A methionine on a strand of an FHA domain-containing protein from Butyrivibrio fibrisolvens is our landmark today. That protein was the target, and the binder was a nanobody, altered one mutation at a time. Every structure and binding outcome you will hear about was computed, not measured.

Here is the target: MSDVNQLLVIEQGKSYIYTLDERPIWEVGRQSGDVVPDISLNVHTVSRRHGSFQNMDGNWFYIDRNGKNGTTCRGKKVGTGIGGRTKPVLLKDGDVLVFGGGEKGVVCDKTALAVFCTHRIDSTLKKVDTKQYNEADAGTVIKSDDSLTVVMGDYSYIIEYMI

And here is the starting nanobody: QVQLVESGGGLVQTGDSLRLSCAASGRTSSLNVMGWFRQAPGKERELVAAIFLSNEVTYYADFAKGRFTISRDNAKNMLYLRMSSLKPEDTAVYYCAAMEYSISGGIVTWERYWGQGTQVTVSS

The predicted pose of the binder on its target:
């Protein structure tokens, strides 16, 4: 079933699942004092008001707020990072957003990832050696019938679909 | 409440241009996003274009890029879709849509508004 929209957020070896369909808008950013985003990230490369996820009749968009150190989706820069306007990105199953990874979307301990899923997923991360995936680049999502594999570098996470 | 009324549809030939209009009335100040959807016979309704009202950024489906332009006239509460280089596969009923999202007192409210649709038919 592809009737649920979830966002898997991976940050500093931890994972969080948000069921996007529970709200029409989700603000994402680094928590700072008086503002608590709906999706709070801890990495310092991310702006306090980094972007938002918004719904248009079941279509989910990421809208960047020109957060520092940028945002990429599918390896392509979404925000300008400096003063420019951004274009909304329509999310598709398996899309990977990298927050705070610079122009190249570098995936490392100082960045946060979000994976958009149209199937219900298990938040338990299974860590495996990436060598079994032919050394795919960090930020790559490998889809199968019952799981997603998110390449992080030398290691990868496997996320199983539920039901 | 918000009411949406589309106009400007019709029968045109391949290669023609057409402008759809959507008049919005009622309590429009709380709308967050407006857009155009289309539904061809036997197909699911699909997003054509959207405009996010807080910062006026626009989105276009792949089939619309370079051919269609969404725009808004705030003073008249009008949303437009200018379609150029029309093809027979653009034949559909086109719907204006608006979404209202707000958070007040910890309560999230959201409403969807749809127009009645306007037929666009593109002949060979």
């Amino acid at each position: 079933m592809s009737d649920v929209n979830q966002l898997l957020v991976i940050e500093q070896g931890k994972s969080y699942i948000y069921t996007l369909d529970e709200r029409p808008i989700w603000e994402v950013g680094r928590q700072s004092g008086d503002v608590v985003p709906d999706i709070s990230l801890n990495v310092h490369t991310v702006s306090r008001r980094h972007g938002s996820f918004q719904n248009m009749d079941g279509n989910w968009f990421y809208i960047d707020r020109n957060g520092k150190n940028g945002t990429t989706c599918r390896g392509k820069k979404v925000g300008t990072g400096i003063g420019g306007r951004t274009k909304p990105v329509l999310l598709k199953d398996g899309d990977v957003l990298v927050f705070g990874g610079g122009e190249k979307g570098v995936v490392c301990d100082k960045t946060a990832l979000a994976v958009f899923c149209t199937h219900r997923i298990d938040s338990t991360l299974k860590k495996v050696d990436t060598k079994q995936y032919n050394e795919a680049d960090a930020g790559t999502v490998i889809k199968s019938d019952d799981s997603l594999t998110v390449v992080m570098g030398d290691y990868s996470y496997i996320i199983e679909y539920m039901i | 409440q918000v009411q949406l009324v589309e106009s400007g549809g019709g029968l045109v030939q391949t290669g023609d241009s057409l402008r759809l209009s959507c008049a919005a009335s009622g309590r429009t100040s709380s709308l967050n996003v407006m857009g155009w959807f289309r539904q061809a016979p036997g197909k699911e309704r699909e997003l054509v274009a959207a405009i996010f009202l807080s910062n006026e950024v626009t989105y276009y489906a792949d089939f619309a890029k370079g051919r269609f332009t969404i725009s808004r006239d705030n003073a008249k509460n009008m949303l437009y879709l200018r379609m150029s280089s029309l093809k027979p596969e653009d034949t559909a009923v086109y719907y204006c849509a608006a979404m209202e999202y707000s958070i007040s007192g910890g309560i999230v409210t959201w409403e969807r508004y749809w127009g009645q649709g306007t037929q666009v038919t593109v002949s060979s």

Numbering runs sequentially along each chain, with no antibody scheme. Our methionine, target M56, lay against binder V33, F37 and M99. Next door, target D57 formed a salt bridge with binder R112. From CDR2, F52 and Y59 covered a largely hydrophobic target patch around F61 and P88, while Y101 and W110 of CDR3 rested on target P24. I'll call the best design at any moment the reference, beginning with this one.

We begin with V108P in CDR3, which was predicted to leave the stability of the complex about unchanged. The valine had only grazed target R23 and P24, and the proline made no lasting contact, so there was probably little to lose.

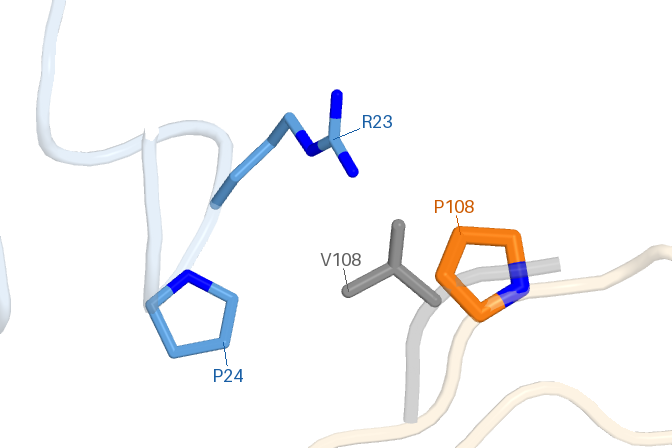
V108P beside target R23 and P24, with the old side chain in gray, the new one in orange and target residues in blue. Each close-up shows one of several predicted models, with close polar atoms joined by dashes; the text follows the consensus of the predictions, so the two can differ.

Next came R112V, also in CDR3, modelled to bind about as strongly as the reference. The salt bridge to target D57 gave way to a glancing touch, while binder M99 picked up target P24. Apparently that charge pair was dispensable, as salt bridges in competition with water often are.

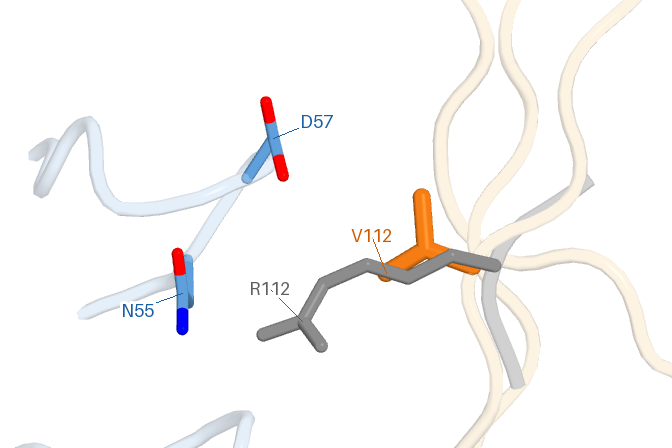
R112V with target N55 and D57.

The I107K variant came out as neither a stronger nor a weaker predicted binder. Neither side chain at this CDR3 position held a contact with the target, so the added charge presumably had no partner.

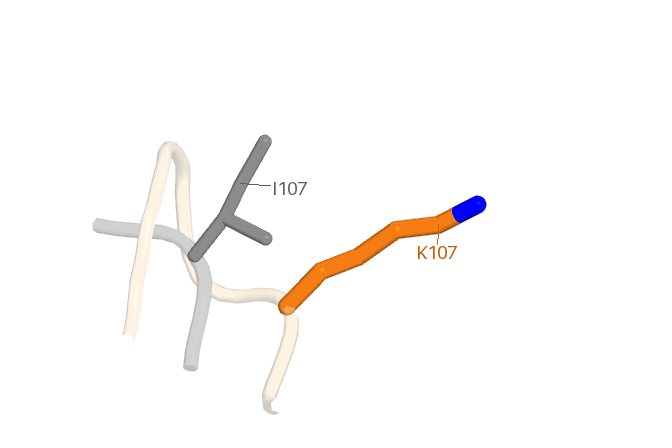
I107K, with no target residue near enough to draw.

The F52W mutant, in CDR2, was expected to bind much as the reference did. Tryptophan kept the phenylalanine's packing against target F61, I63 and P88 and made a hydrogen bond to target Q54, where there had been only packing. Binder A50 also met target M56. Either aromatic ring seemed to serve, and phenylalanine stayed.

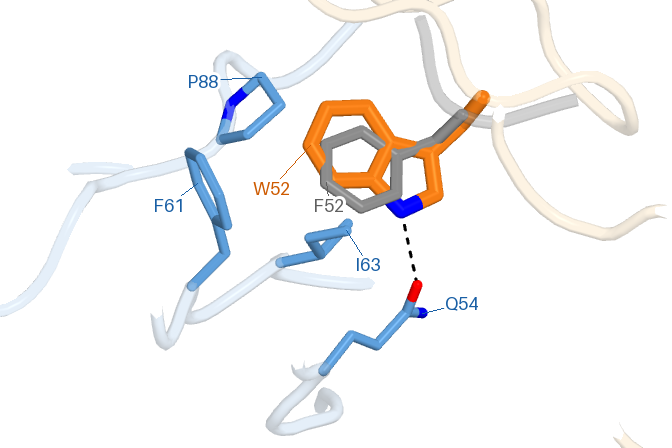
F52W among target Q54, F61, I63 and P88.

G35D, in CDR1, was predicted to leave the nanobody far less able to bind. The glycine had just brushed target M56, and with aspartate the binder could not be placed reliably. My inference is that a charged side chain, where there had been no side chain at all, fitted badly beside the nonpolar methionine.

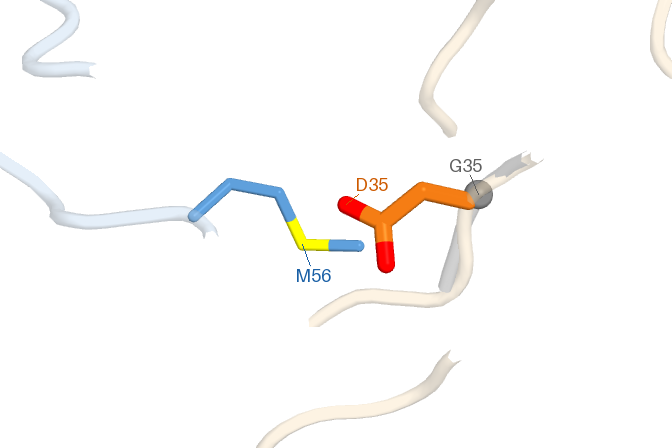
G35D laid onto the earlier design's pose, beside target M56.

M99K, in CDR3, greatly destabilized the modelled complex. Binder M99 had nestled against target M56, whereas the lysine variant gave no trustworthy arrangement to inspect. Both side chains are long and flexible, so the likely trouble was bringing a charge into a greasy contact.

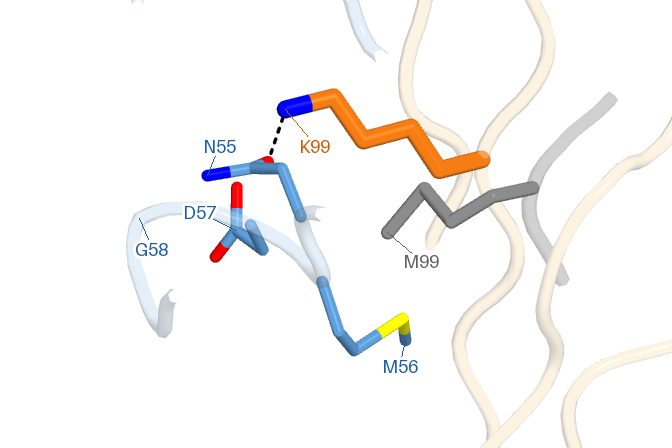
M99K with target N55, M56, D57 and G58.

Then came Y59V in CDR2, computed to bind far more weakly than the reference. Tyrosine had spanned target F61, P88 and L90, and valine no longer reached L90. New contacts from binder V57 to target T86 and from binder D62 to target K92, the latter a salt bridge, did not compensate. Valine changes both reach and branching near the backbone, so the lost contact need not have been the cause.

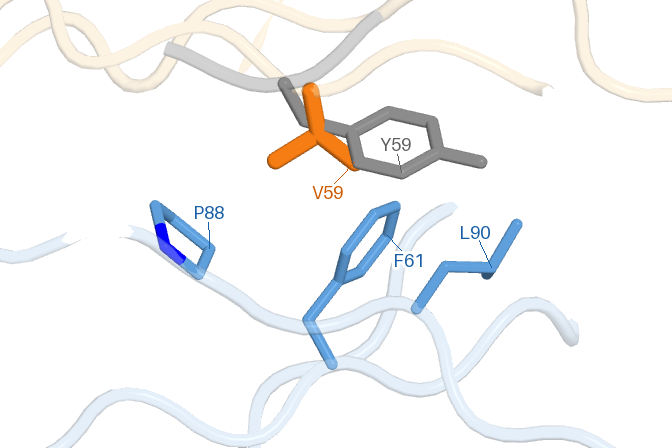
Y59V with target F61, P88 and L90.

The V33I variant, in CDR1, was a stronger predicted binder than the reference. Both valine and isoleucine leaned on target M56, so the partner was the same. Plausibly the extra carbon filled the space against the methionine more snugly. This variant became the reference, and I33 was carried forward.

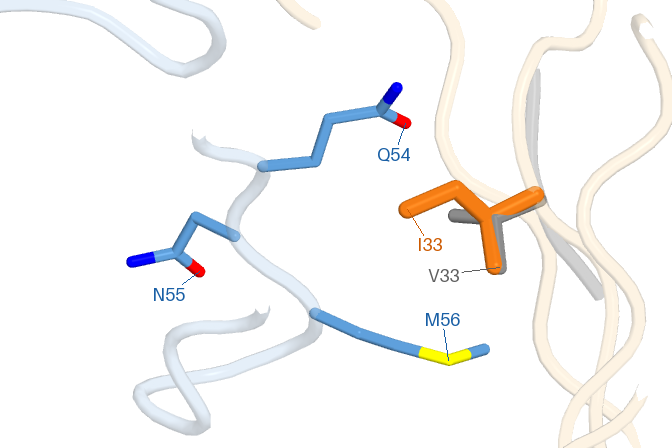
V33I with target Q54, N55 and M56.

The V57Y mutant, in CDR2, was expected to bind about as well as this new reference. Valine had touched target P88. Tyrosine also lay along target R85 and T86 and hydrogen-bonded to the backbone of G84 and T86, while binder Y59 lost its hold on P88. A busier interface brought no evident benefit, and the mutation was left behind.

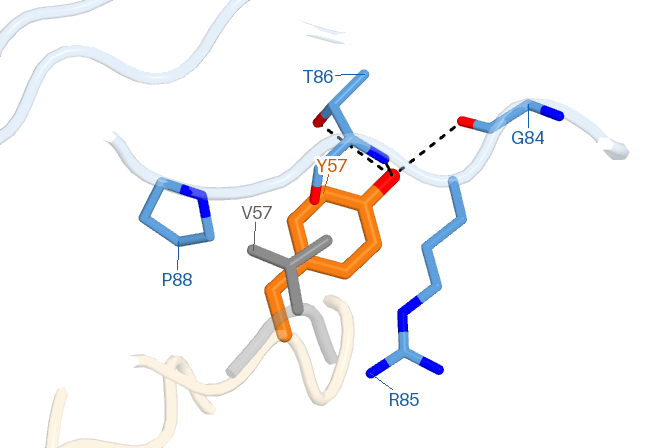
V57Y with target G84, R85, T86 and P88.

Y59G was predicted to leave the nanobody about as able to bind as before. Glycine scarcely reached target F61 and P88 and gave up L90, but binder L47 now met L90, and binder A50 met F61. A salt bridge formed from binder D62 to target K92, and the one from binder R45 to target D57 disappeared. Perhaps the neighbours covered for the missing ring in a way valine had not allowed. The reference kept its tyrosine.

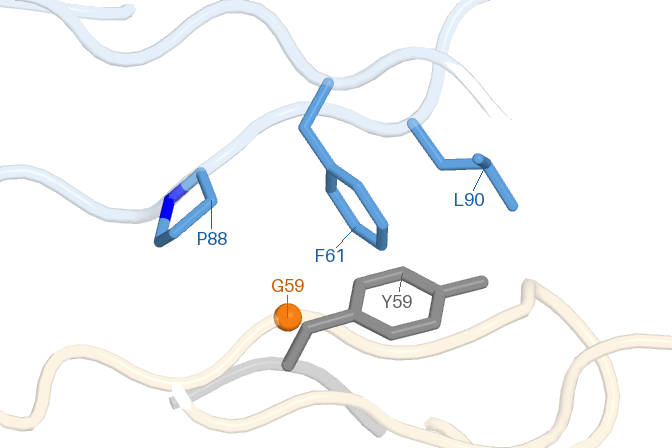
Y59G with target F61, P88 and L90.

E56Y, in CDR2, left the modelled complex about as stable as it had been. Glutamate had made only slight contact with target R85, and tyrosine found no regular partner. Those opposite charges had apparently contributed little.

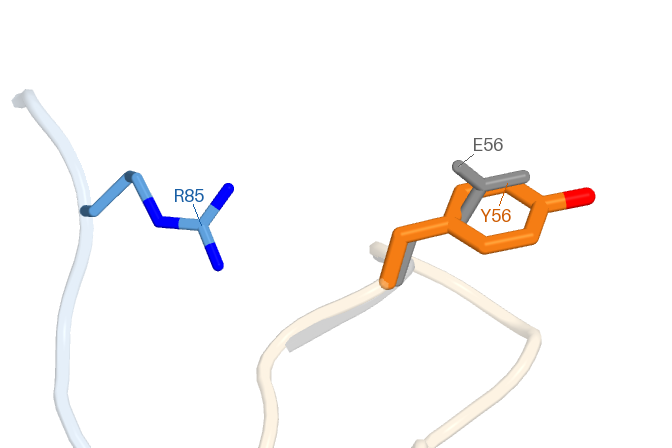
E56Y with target R85.

Back in CDR3, R112Y was computed to bind more strongly than the reference. By now the arginine only skimmed target D57. Tyrosine packed against target M56 and hydrogen-bonded to target N55, including its backbone. Around it, binder N32 gained packing with target I25 and a hydrogen bond to target Q54, binder M99 shifted from target M56 to P24, and binder V108 let go of P24. Since valine here had made little difference, the benefit probably came from what tyrosine supplied, a ring with a polar tip, more than from removing the charge. Y112 joined I33 in the reference.

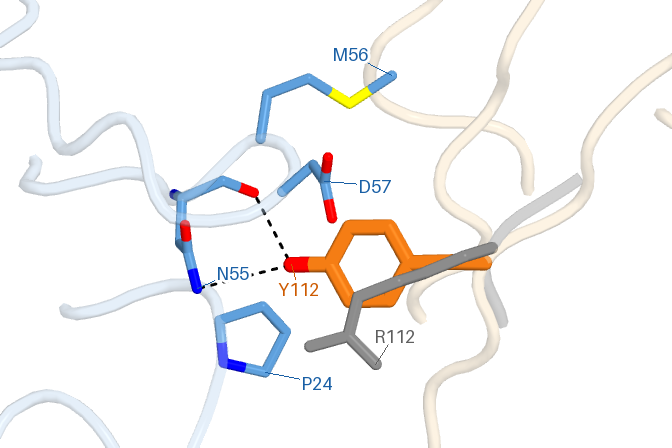
R112Y with target P24, N55, M56 and D57.

Built on that reference, the Y59L variant was by far the weaker predicted binder. Leucine kept the tyrosine's target partners, F61, P88 and L90, and added V89, while binder D62 again paired with target K92. Elsewhere, binder N32, F52 and M99 lost their packing with target I25, Q54 and P24, respectively. A branched side chain may have changed how the whole nanobody sat.

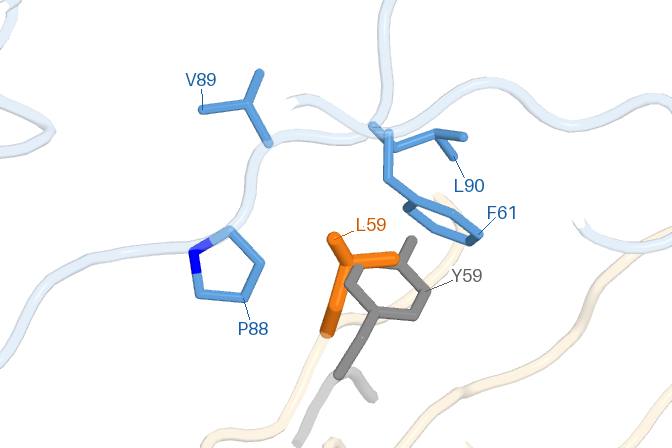
Y59L with target F61, P88, V89 and L90.

The Y101E mutant, in CDR3, was expected to hold the target much as the reference did. Glutamate preserved the packing against target P24 and I25 and added a salt bridge to target R23. Binder Y112 gained contact with target D57, but binder N32 lost its hydrogen bond to target Q54. These changes may have cancelled, and Y101 stayed.

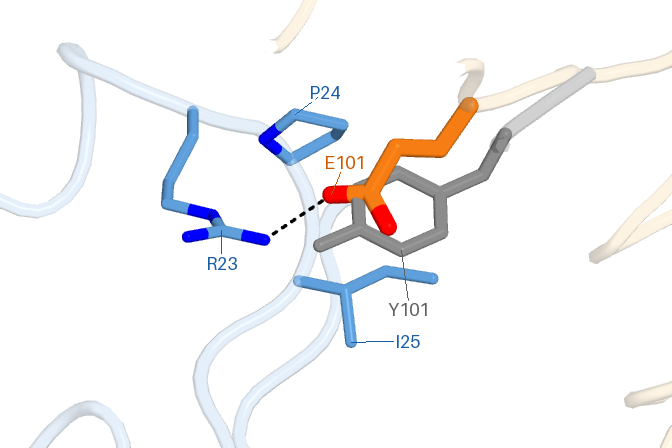
Y101E with target R23, P24 and I25.

Y59V, now in the company of I33 and Y112, was predicted to leave the nanobody far less able to bind. Valine again fell short of target L90, although binder L47, V57 and D62 picked up target L90, R85 and K92, respectively. Binder N32 lost target I25 and Q54, and binder M99 lost I25 too. As with leucine, the disturbance seemed to spread to other loops.

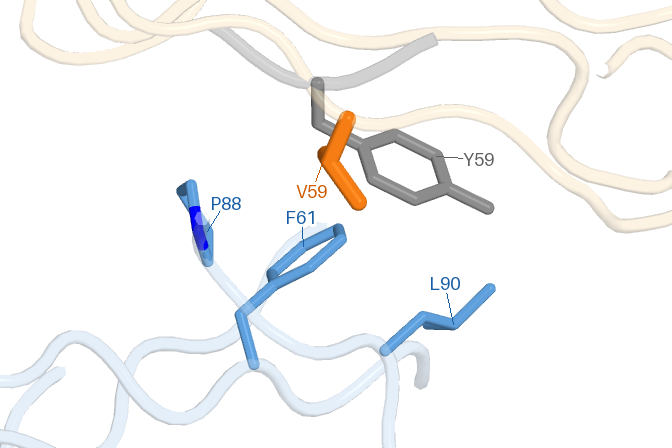
Y59V shown against target F61, P88 and L90.

W110F, in CDR3, left the computed stability of the complex essentially unchanged. The smaller ring kept target R23 and P24 but lost E22, and binder N32 lost its hydrogen bond to target Q54. Phenylalanine appeared sufficient against the proline, but offered no advantage and was not kept.

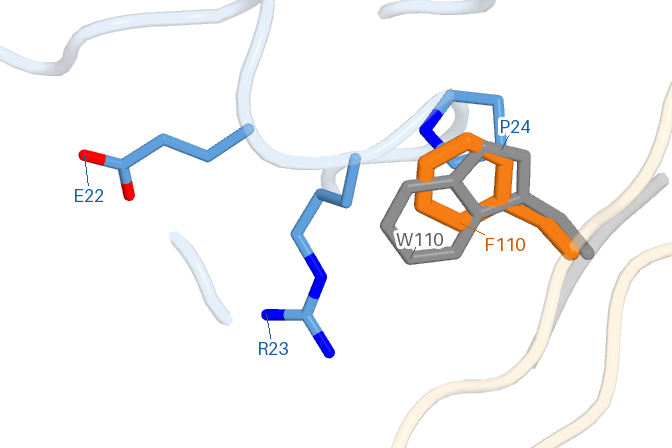
W110F with target E22, R23 and P24.

So the best design carried V33I and R112Y. It was predicted to bind far better than the starting nanobody, and its interface was modelled with confidence.

Here is its sequence: QVQLVESGGGLVQTGDSLRLSCAASGRTSSLNIMGWFRQAPGKERELVAAIFLSNEVTYYADFAKGRFTISRDNAKNMLYLRMSSLKPEDTAVYYCAAMEYSISGGIVTWEYYWGQGTQVTVSS

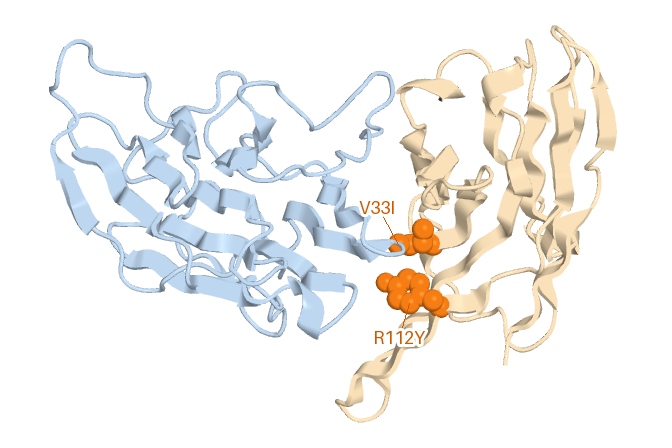
The whole final complex, with the target in pale blue, the binder in pale orange and the side chains that differ from the start as orange spheres.

What, then, did this target want? Around target M56, the predictions favored close nonpolar packing: isoleucine at binder position 33, and at 112 a tyrosine that could also hydrogen-bond to target N55. They favored keeping binder G35 and M99, where the charged replacements fared very badly. Binder F37, R45 and W114 attended target D57, and binder L47 met target F61, though these framework positions were never varied.

On the target's F61 and P88 patch, the predictions accepted either phenylalanine or tryptophan at binder position 52 and supported keeping tyrosine at 59. Glycine was tolerated at 59 in the one background tested, so the ring was not indispensable, but valine and leucine were strongly disfavored. Binder positions 56, 57, 101, 107, 108 and 110 each took a substitution with little effect, even when it added hydrogen bonds or a salt bridge. In short, the predictions favored fitting closely around the target's methionine, keeping new charges away from it, and avoiding branched aliphatic side chains at binder position 59.